# Designing a minibinder against a Cystobacterineae serine/threonine protein kinase

Target, a serine/threonine protein kinase from Cystobacterineae (possibly a single domain): MRIIKRSLLCLCGALLLTTSFGCPATGAGRVALRPDGTPGPEECPEEALKAMRYLRLSVGDSALATLDVNQTDTSPITLYDGPVESMLDEDLGPLESPTRLYGRVWTGGSQVVIRYYAAHPPGGDKVPICAVARLAKGQLKKLPGSKPGMAILEFSVAGVYTVNEFR

Starting minibinder: NNDSESYEFLEMLVEHLQGLAAKYARRAPKSKKAREAIAEIYALFARIHGEDLTKAQTAELIVQIIELARFAKRHIKEAEQQ

Predicted complex (target, then binder):
């Protein structure tokens, strides 16, 4: 019993490390940075591609979204490197507003990059997706006062665009 | 320059939200609350187009329009289930 417990604890530690190798947390948003601090290319996982096809969520579908559900203020807003939760303000194809979008923020470049990996419709299950936040010309500009690891954005709202890969 | 790109984005936001408001207006006949929210949205559009607002003031009105649109959609869906 005691030997089994110690072996199980060691195995659990090793198994957690190994079983996490291909999970969304390991692959999603874990990407090499370019020299300018932006995230490099990242493939859309096959499960996300399949889910989007099943839902008929097409590449290039777009919708307005509130960038940070945790901020009640209007523009400007502050975003930090790491996880972000956005909220659809319009339907994104078959995903009805107010669907929650789960993603990551990178602030290290001259522009802010946001990649979304999952959508959570109200009353439904999380669905894997691939989408990006952009302005009309594809730029999320940083305002003066931005610092390493954080960025001040002029607007609390952006366009969200479905993609089949992250360039 | 950031200013021109910012104004272009705000114009695009307004165009998108005008389309959304029109969509909800077509679905709202059975909901007084939705019709009233949509009327407020149109009043906010009139201010955006008719007043000399700053970018920050325009963005504030846009957030109000988004909140009203969410309210309108909720009441439209409630009425459609009657």
């Amino acid at each position: 019993m005691r030997i089994i417990k110690r072996s199980l604890l060691c195995l659990c530690g090793a198994l957690l490390l190994t079983t996490s190798f291909g999970c969304p947390a390991t692959g999603a948003g874990r990407v090499a940075l370019r020299p300018d601090g932006t995230p490099g290319p990242e493939e859309c996982p096959e499960e996300a591609l399949k889910a989007m096809r099943y839902l008929r969520l097409s590449v290039g579908d777009s919708a307005l979204a509130t960038l940070d559900v945790n901020q009640t203020d209007t523009s400007p807003i502050t975003l930090y490197d790491g996880p972000v939760e956005s909220m659809l303000d319009e339907d994104l194809g078959p995903l009805e507003s107010p669907t929650r979008l789960y993603g990551r923020v990178w602030t290290g470049g001259s522009q802010v990059v946001i990649r979304y990996y999952a959508a959570h419709p109200p009353g439904g299950d999380k669905v894997p997706i691939c989408a990006v936040a952009r302005l009309a010309k594809g730029q999320l500009k940083k305002l003066p006062g931005s610092k390493p690891g954080m960025a001040i954005l002029e607007f609390s709202v952006a366009g969200v665009y479905t993609v089949n890969e992250f360039r | 320059n950031n200013d021109s790109e910012s104004y272009e984005f705000l114009e695009m936001l307004v165009e998108h939200l005008q389309g959304l408001a029109a969509k909800y207006a077509r679905r709202a006949p059975k909901s007084k609350k939705a019709r009233e929210a949509i009327a407020e949205i149109y009043a906010l559009f009139a201010r955006i187009h008719g007043e000399d607002l700053t970018k920050a003031q325009t963005a504030e009105l846009i957030v109000q329009i988004i909140e009203l649109a969410r309210f309108a959609k909720r009441h439209i869906k409630e009425a459609e289930q009657q």

All structures and binding changes described here come from computational prediction, not from experiment.

## The Phe155 patch and the acidic loops

Round 1 makes A59F in the binder's third helix, where Ala59 rests against the target's Phe155. The substitution is a predicted gain for binding and enters the parent sequence, the best design so far. Phe59 keeps that contact and also reaches the target's Thr74, Ser75 and Val157. The ring probably covers surface that a methyl group leaves open.

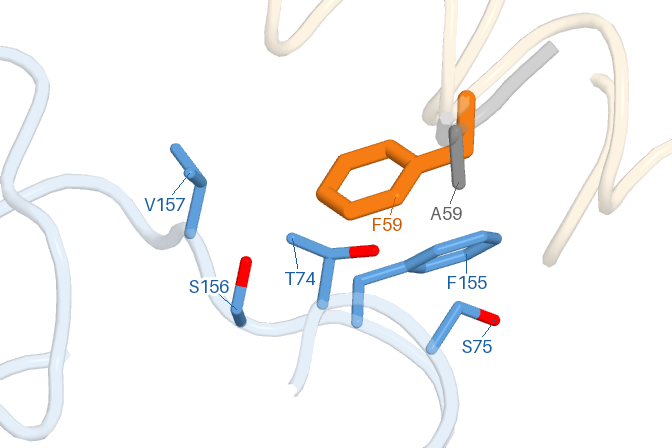
A59F beside target Thr74, Ser75, Phe155 and Val157, with the old side chain gray, the new one orange and target residues blue. In every panel, a dashed line is a polar contact in that particular model; the discussion ignores those that don't recur across predictions.

Round 2 makes K73S. The binder's Lys73 forms a salt bridge with target Asp91 and a hydrogen bond to the backbone of Ser97. Under K73S, predicted affinity goes up, and the substitution is kept. Ser73 has no lasting target contact, but the binder's Lys77 now pairs with Asp91, and its Leu13 meets target Val157. These shifts may compensate, though they do not clearly explain the gain.

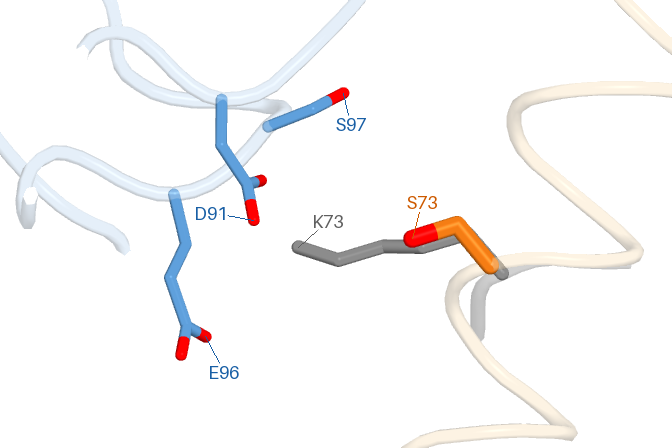
K73S near target Asp91, Glu96 and Ser97.

Round 3 makes H16R in the first helix, where His16 lies against target Leu64 and hydrogen-bonds to Glu90. Modelled binding stays put, so the parent sequence is unchanged. Arg16 forms a salt bridge with Glu90 and hydrogen bonds to target Ser62. Packing lost elsewhere, including binder Leu13 against target Val157, may offset these additions.

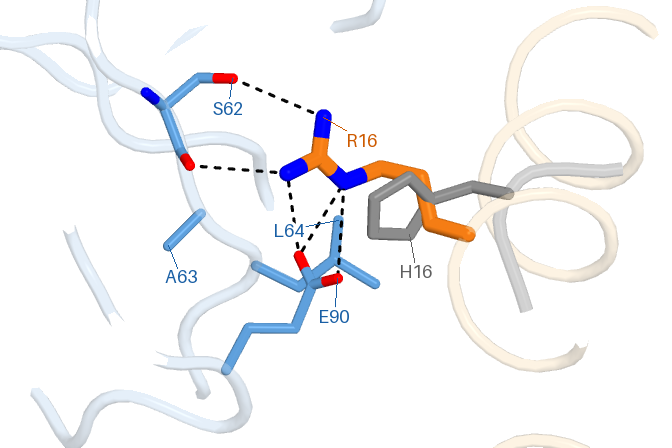
H16R with target Ser62, Leu64 and Glu90.

Round 4 makes F59Q, replacing the ring that spans target Thr74, Ser75, Phe155 and Val157. The binder bearing F59Q is predicted to hold the target far less well than the parent sequence, so Phe59 stays. Gln59 hydrogen-bonds to Ser75 and still touches Phe155, but loses Thr74 and Val157. A polar amide seems a poor exchange for broad nonpolar packing.

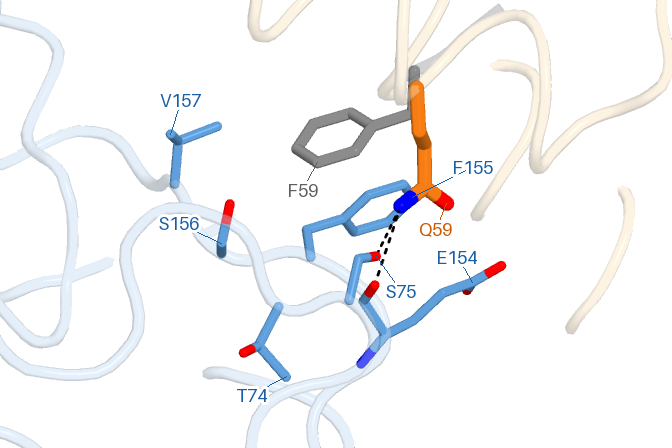
F59Q among target Thr74, Ser75, Phe155 and Val157.

## Around Leu64 and Val157

Round 5 makes L13A+H16R+P29K+K55R. The binder's Leu13 touches target Leu64 and Val157, His16 touches Leu64 and Glu90, Pro29 sits in a loop without steady target contact, and Lys55 pairs with Glu154. The model has this combination binding more tightly, and all four substitutions join the parent sequence.

Ala13 keeps only Leu64, Arg16 again engages Ser62 and Glu90, Lys29 stays free of the target, and Arg55 preserves the salt bridge. The binder's Phe9 and Met12 now also reach Leu64, perhaps because the smaller Ala13 makes room. No single substitution can take the credit, and H16R alone was neutral.

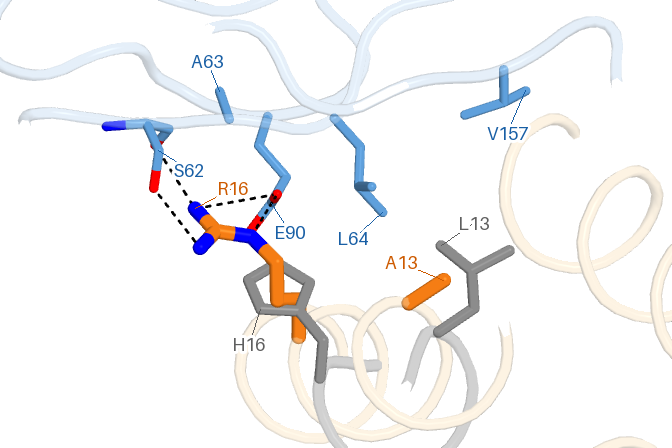
H16R and L13A near target Ser62, Leu64, Glu90 and Val157.

Round 6 makes S6E+L10E+M12L+I66H. The binder's Ser6 hydrogen-bonds to target Glu154 and, like Leu10, touches Phe155. Its Met12 lies on Leu64, and its Ile66 on Asp89 and Val157. This variant shows much poorer predicted binding and is dropped. It has no reliably modelled position on the target, so new contacts cannot be read. Placing carboxylates beside hydrophobic Phe155 and acidic Glu154 is a plausible cause, but the four effects cannot be separated.

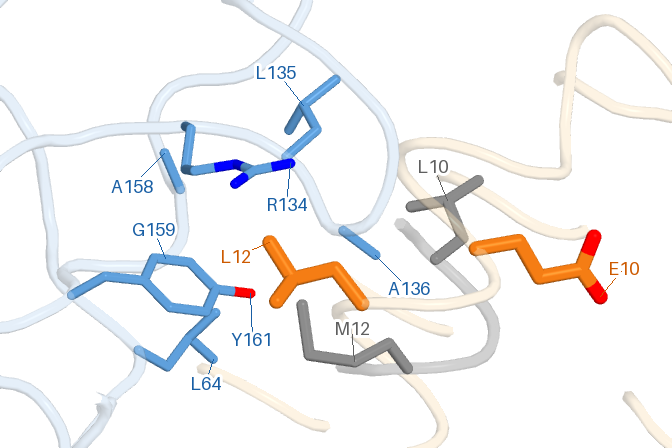
M12L and L10E, shown with target Leu64, Leu135, Ala136 and Ala158.

## The rim of the site and the Phe155 patch

Round 7 makes K77E. The binder's Lys77 pairs with target Glu96 and hydrogen-bonds to the Ser97 backbone. The substitution is binding-neutral in the model and is not kept. Glu77 puts a negative charge close to Glu96, with no evident penalty. Water may screen charges at this edge of the site.

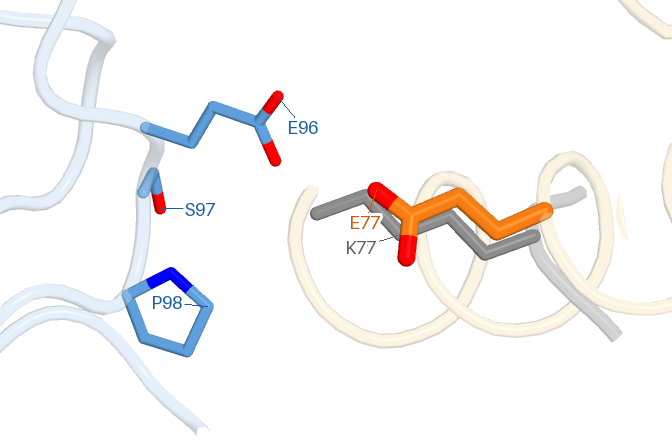
K77E next to target Glu96 and Ser97.

Round 8 makes E5D+K23Y+F59M+R74Q. The binder's Glu5 grazes target Leu135 and Gly138, Lys23 pairs with Asp91, Phe59 covers the Phe155 patch, and Arg74 has no steady partner. Computed affinity holds steady, and the parent sequence stands. Asp5 only brushes the target, Tyr23 and Gln74 make no lasting contact, and Met59 retains most of the ring's packing. Each change may be mild, or their effects may cancel.

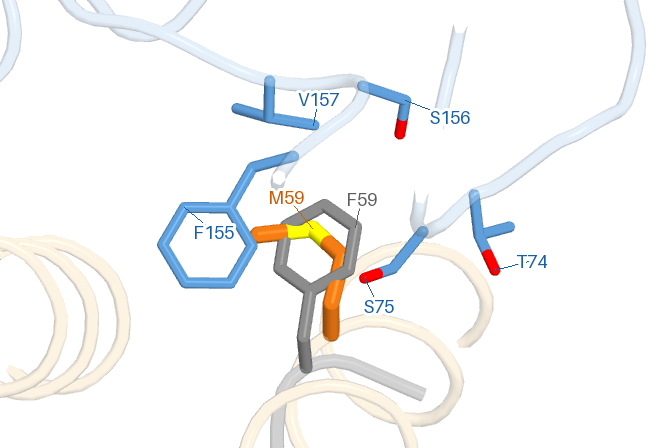
F59M with target Thr74, Ser75, Phe155, Ser156 and Val157.

Round 9 makes E8F, where the binder's Glu8 only skims target Ala136. Predicted binding does not move, and Glu8 is retained. Phe8 settles against target Ala136 and Lys137, while binder Glu5 gains hydrogen bonds to the nearby target backbone. These peripheral contacts may be too exposed to add much.

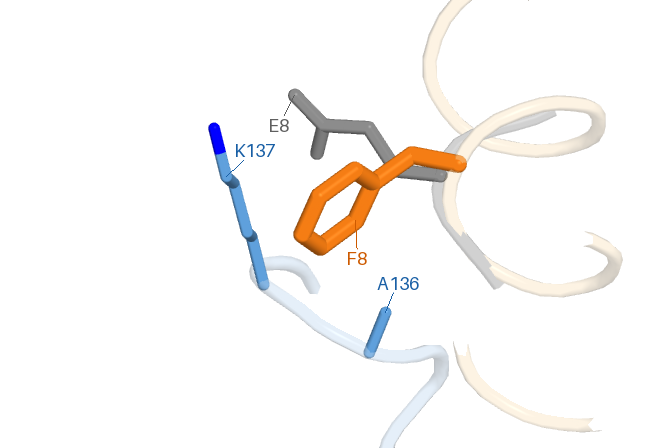
E8F beside target Ala136 and Lys137.

Round 10 makes E8H at the same position near target Ala136. The binder bearing E8H is expected to stick about as well as the parent sequence, which stays in place. His8 hardly reaches Ala136 either. With acidic, aromatic and polar side chains all comparable, this position appears to contribute little.

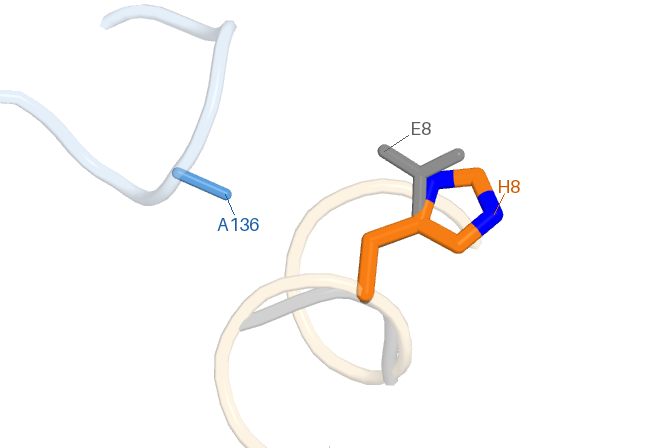
E8H near target Ala136.

Round 11 makes F59M alone, replacing the ring that now touches target Thr74, Ser75, Phe155, Ser156 and Val157. In the model, F59M leaves the binder holding on about as tightly, and Phe59 remains. Met59 keeps all those partners except Ser156. Alongside the alanine and glutamine results, this suggests that the patch needs nonpolar bulk, which need not be aromatic.

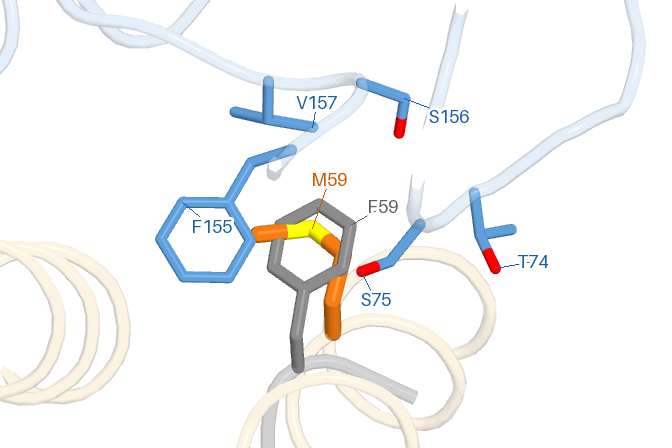
F59M against target Thr74, Ser75, Phe155 and Val157.

## Leu64 and the stretch from Leu88 to Asp91

Round 12 makes I66W, where the binder's Ile66 sits against target Asp89 and Val157. The I66W variant shows far poorer computed binding and is discarded. Trp66 keeps both partners and reaches target Leu64, but the binder's Met12, Ala13 and Leu17 all lose hold of that residue. The large indole probably crowds the first helix away from it.

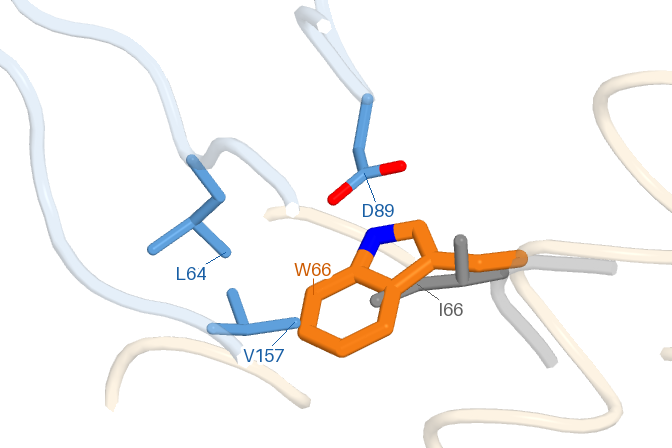
I66W among target Leu64, Asp89 and Val157.

Round 13 makes L17Q, changing a binder leucine that lies on target Leu64. The substitution is a predicted loss for binding, so Leu17 stays. Gln17 leaves Leu64 and hydrogen-bonds to target Glu90, and the salt bridge from binder Lys23 to Asp91 disappears. As at position 59, a new hydrogen bond apparently fails to repay lost hydrophobic packing.

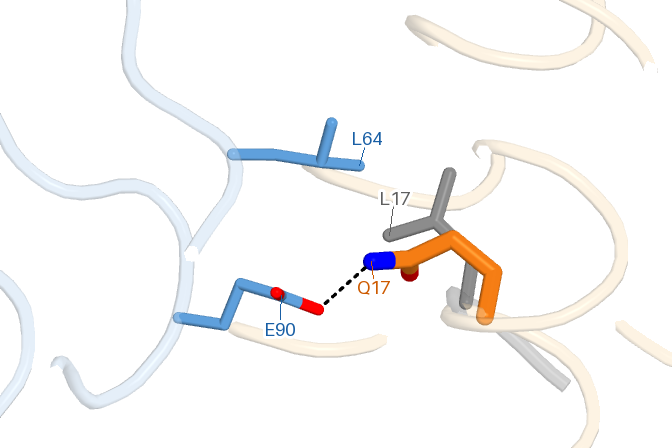
L17Q with target Leu64 and Glu90.

Round 14 makes K23E, reversing the charge of the binder lysine paired with target Asp91. Under K23E, predicted affinity is essentially level, and the parent sequence carries on. Glu23 has no steady target contact. The salt bridge is probably worth little, as is common for solvent-exposed pairs.

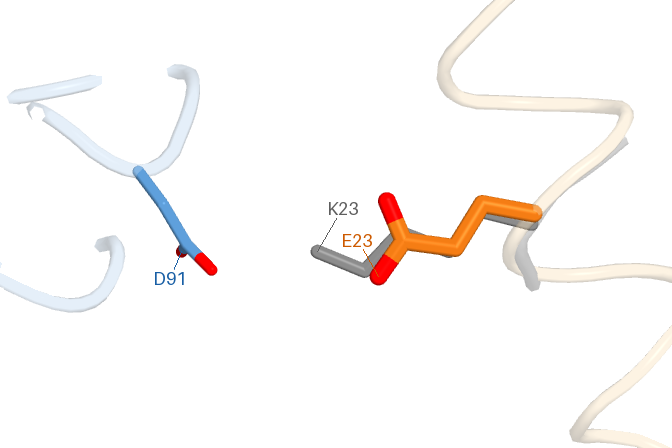
K23E near target Asp91.

Round 15 makes R70V. The binder's Arg70 forms a salt bridge with target Asp89 and a hydrogen bond to the Leu88 backbone. Predicted binding goes down sharply, and Arg70 is retained. The model cannot place this variant on the target with confidence. Short, uncharged valine can make neither interaction, which suggests that the arginine anchors this part of the helix.

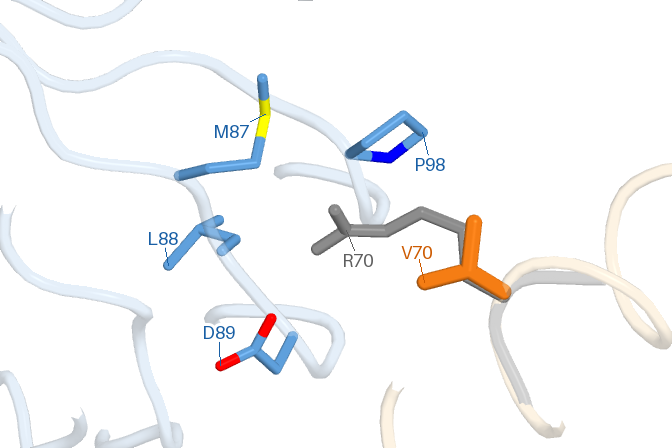
R70V laid onto the parent sequence's pose, with target Met87, Leu88, Asp89 and Pro98.

Round 16 makes K23R, keeping a positive charge at the binder position that pairs with target Asp91. The binder bearing K23R is predicted to stick about as well as the parent sequence, and Lys23 stays. Arg23 loses the salt bridge and only grazes target Glu90. Either charge is thus tolerated, again suggesting that the pair is dispensable.

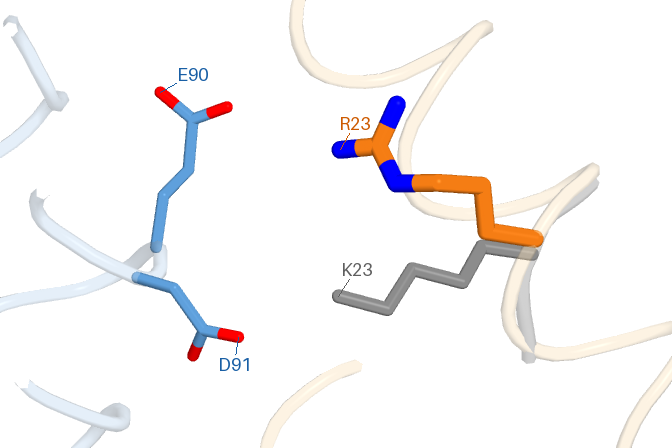
K23R beside target Glu90 and Asp91.

## Near Glu154 and Phe155

Round 17 makes S6A. The binder's Ser6 hydrogen-bonds to target Glu154 and touches Phe155. By the prediction, S6A leaves binding about as tight, and it is not adopted. Ala6 gives up the hydrogen bond but still meets Phe155, so the hydroxyl seems unnecessary.

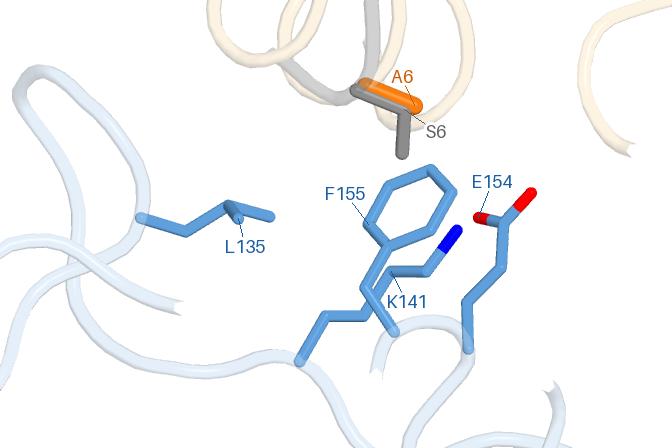
S6A with target Glu154 and Phe155.

Round 18 makes S6N+A13H+V63S+I66M. The binder's Ser6 contacts target Glu154 and Phe155, Ala13 touches Leu64, Val63 touches Thr74, and Ile66 meets Asp89 and Val157. The variant shows much weaker predicted binding and is set aside. Asn6 and Met66 keep the same partners, His13 adds Val157, and Ser63 loses Thr74. Lost packing at position 63 or crowding at 13 could contribute, but neither is tested alone.

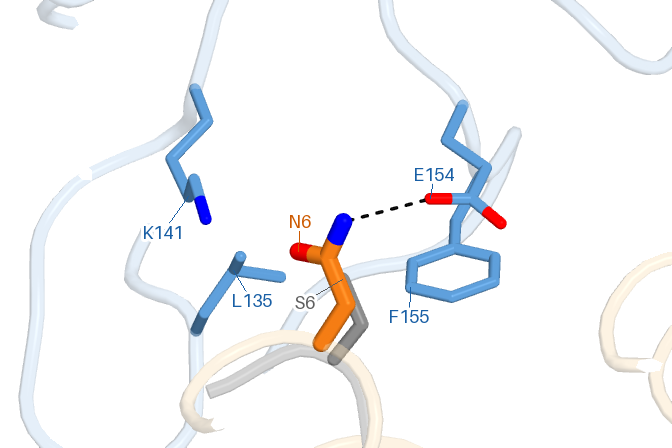
S6N near target Leu135, Lys141, Glu154 and Phe155.

## What the target wants

The best design comes from round 5. It carries L13A+H16R+P29K+K55R+A59F+K73S and is predicted to bind far better than the starting design.

Final sequence: NNDSESYEFLEMAVERLQGLAAKYARRAKKSKKAREAIAEIYALFARIHGEDLTRAQTFELIVQIIELARFASRHIKEAEQQ

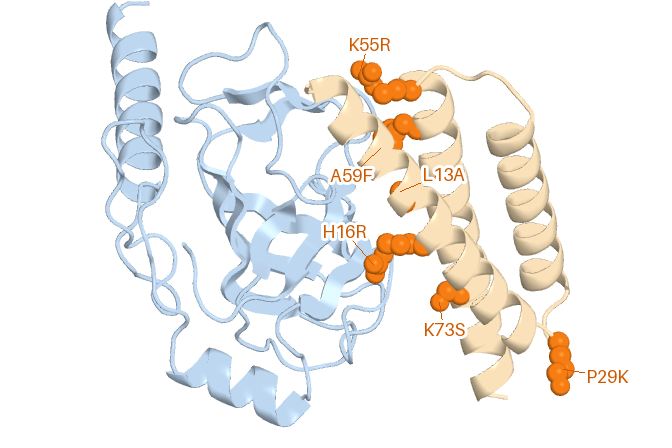
The final complex, with the target pale blue, the binder pale orange and side chains that differ from the start as orange spheres.

The predictions favor a well-fitted hydrophobic core over target Leu64, Phe155 and Val157. On the binder, that means a large nonpolar residue at 59 (Phe or Met), leucine at 17 and a moderately sized side chain such as isoleucine at 66. The binder's Phe9, Leu10, Met12, Ala13 and Val63 complete this surface, although none is tested individually.

Among charged contacts, the predictions most clearly favor binder Arg70 facing target Asp89 and the Leu88 backbone. Arg16 and Arg55 complement target Glu90 and Glu154, but show a benefit only as part of a combination. Serine is preferred to lysine at binder position 73, while positions 8, 23 and 77 tolerate the changes tried, and position 6 accepts alanine.

The predictions argue against trading core packing for a glutamine hydrogen bond, forcing tryptophan into position 66 or replacing Arg70 with a short nonpolar residue. Acidic binder side chains facing the target's Glu154 and Phe155 are also suspect, though that evidence comes only from combined substitutions.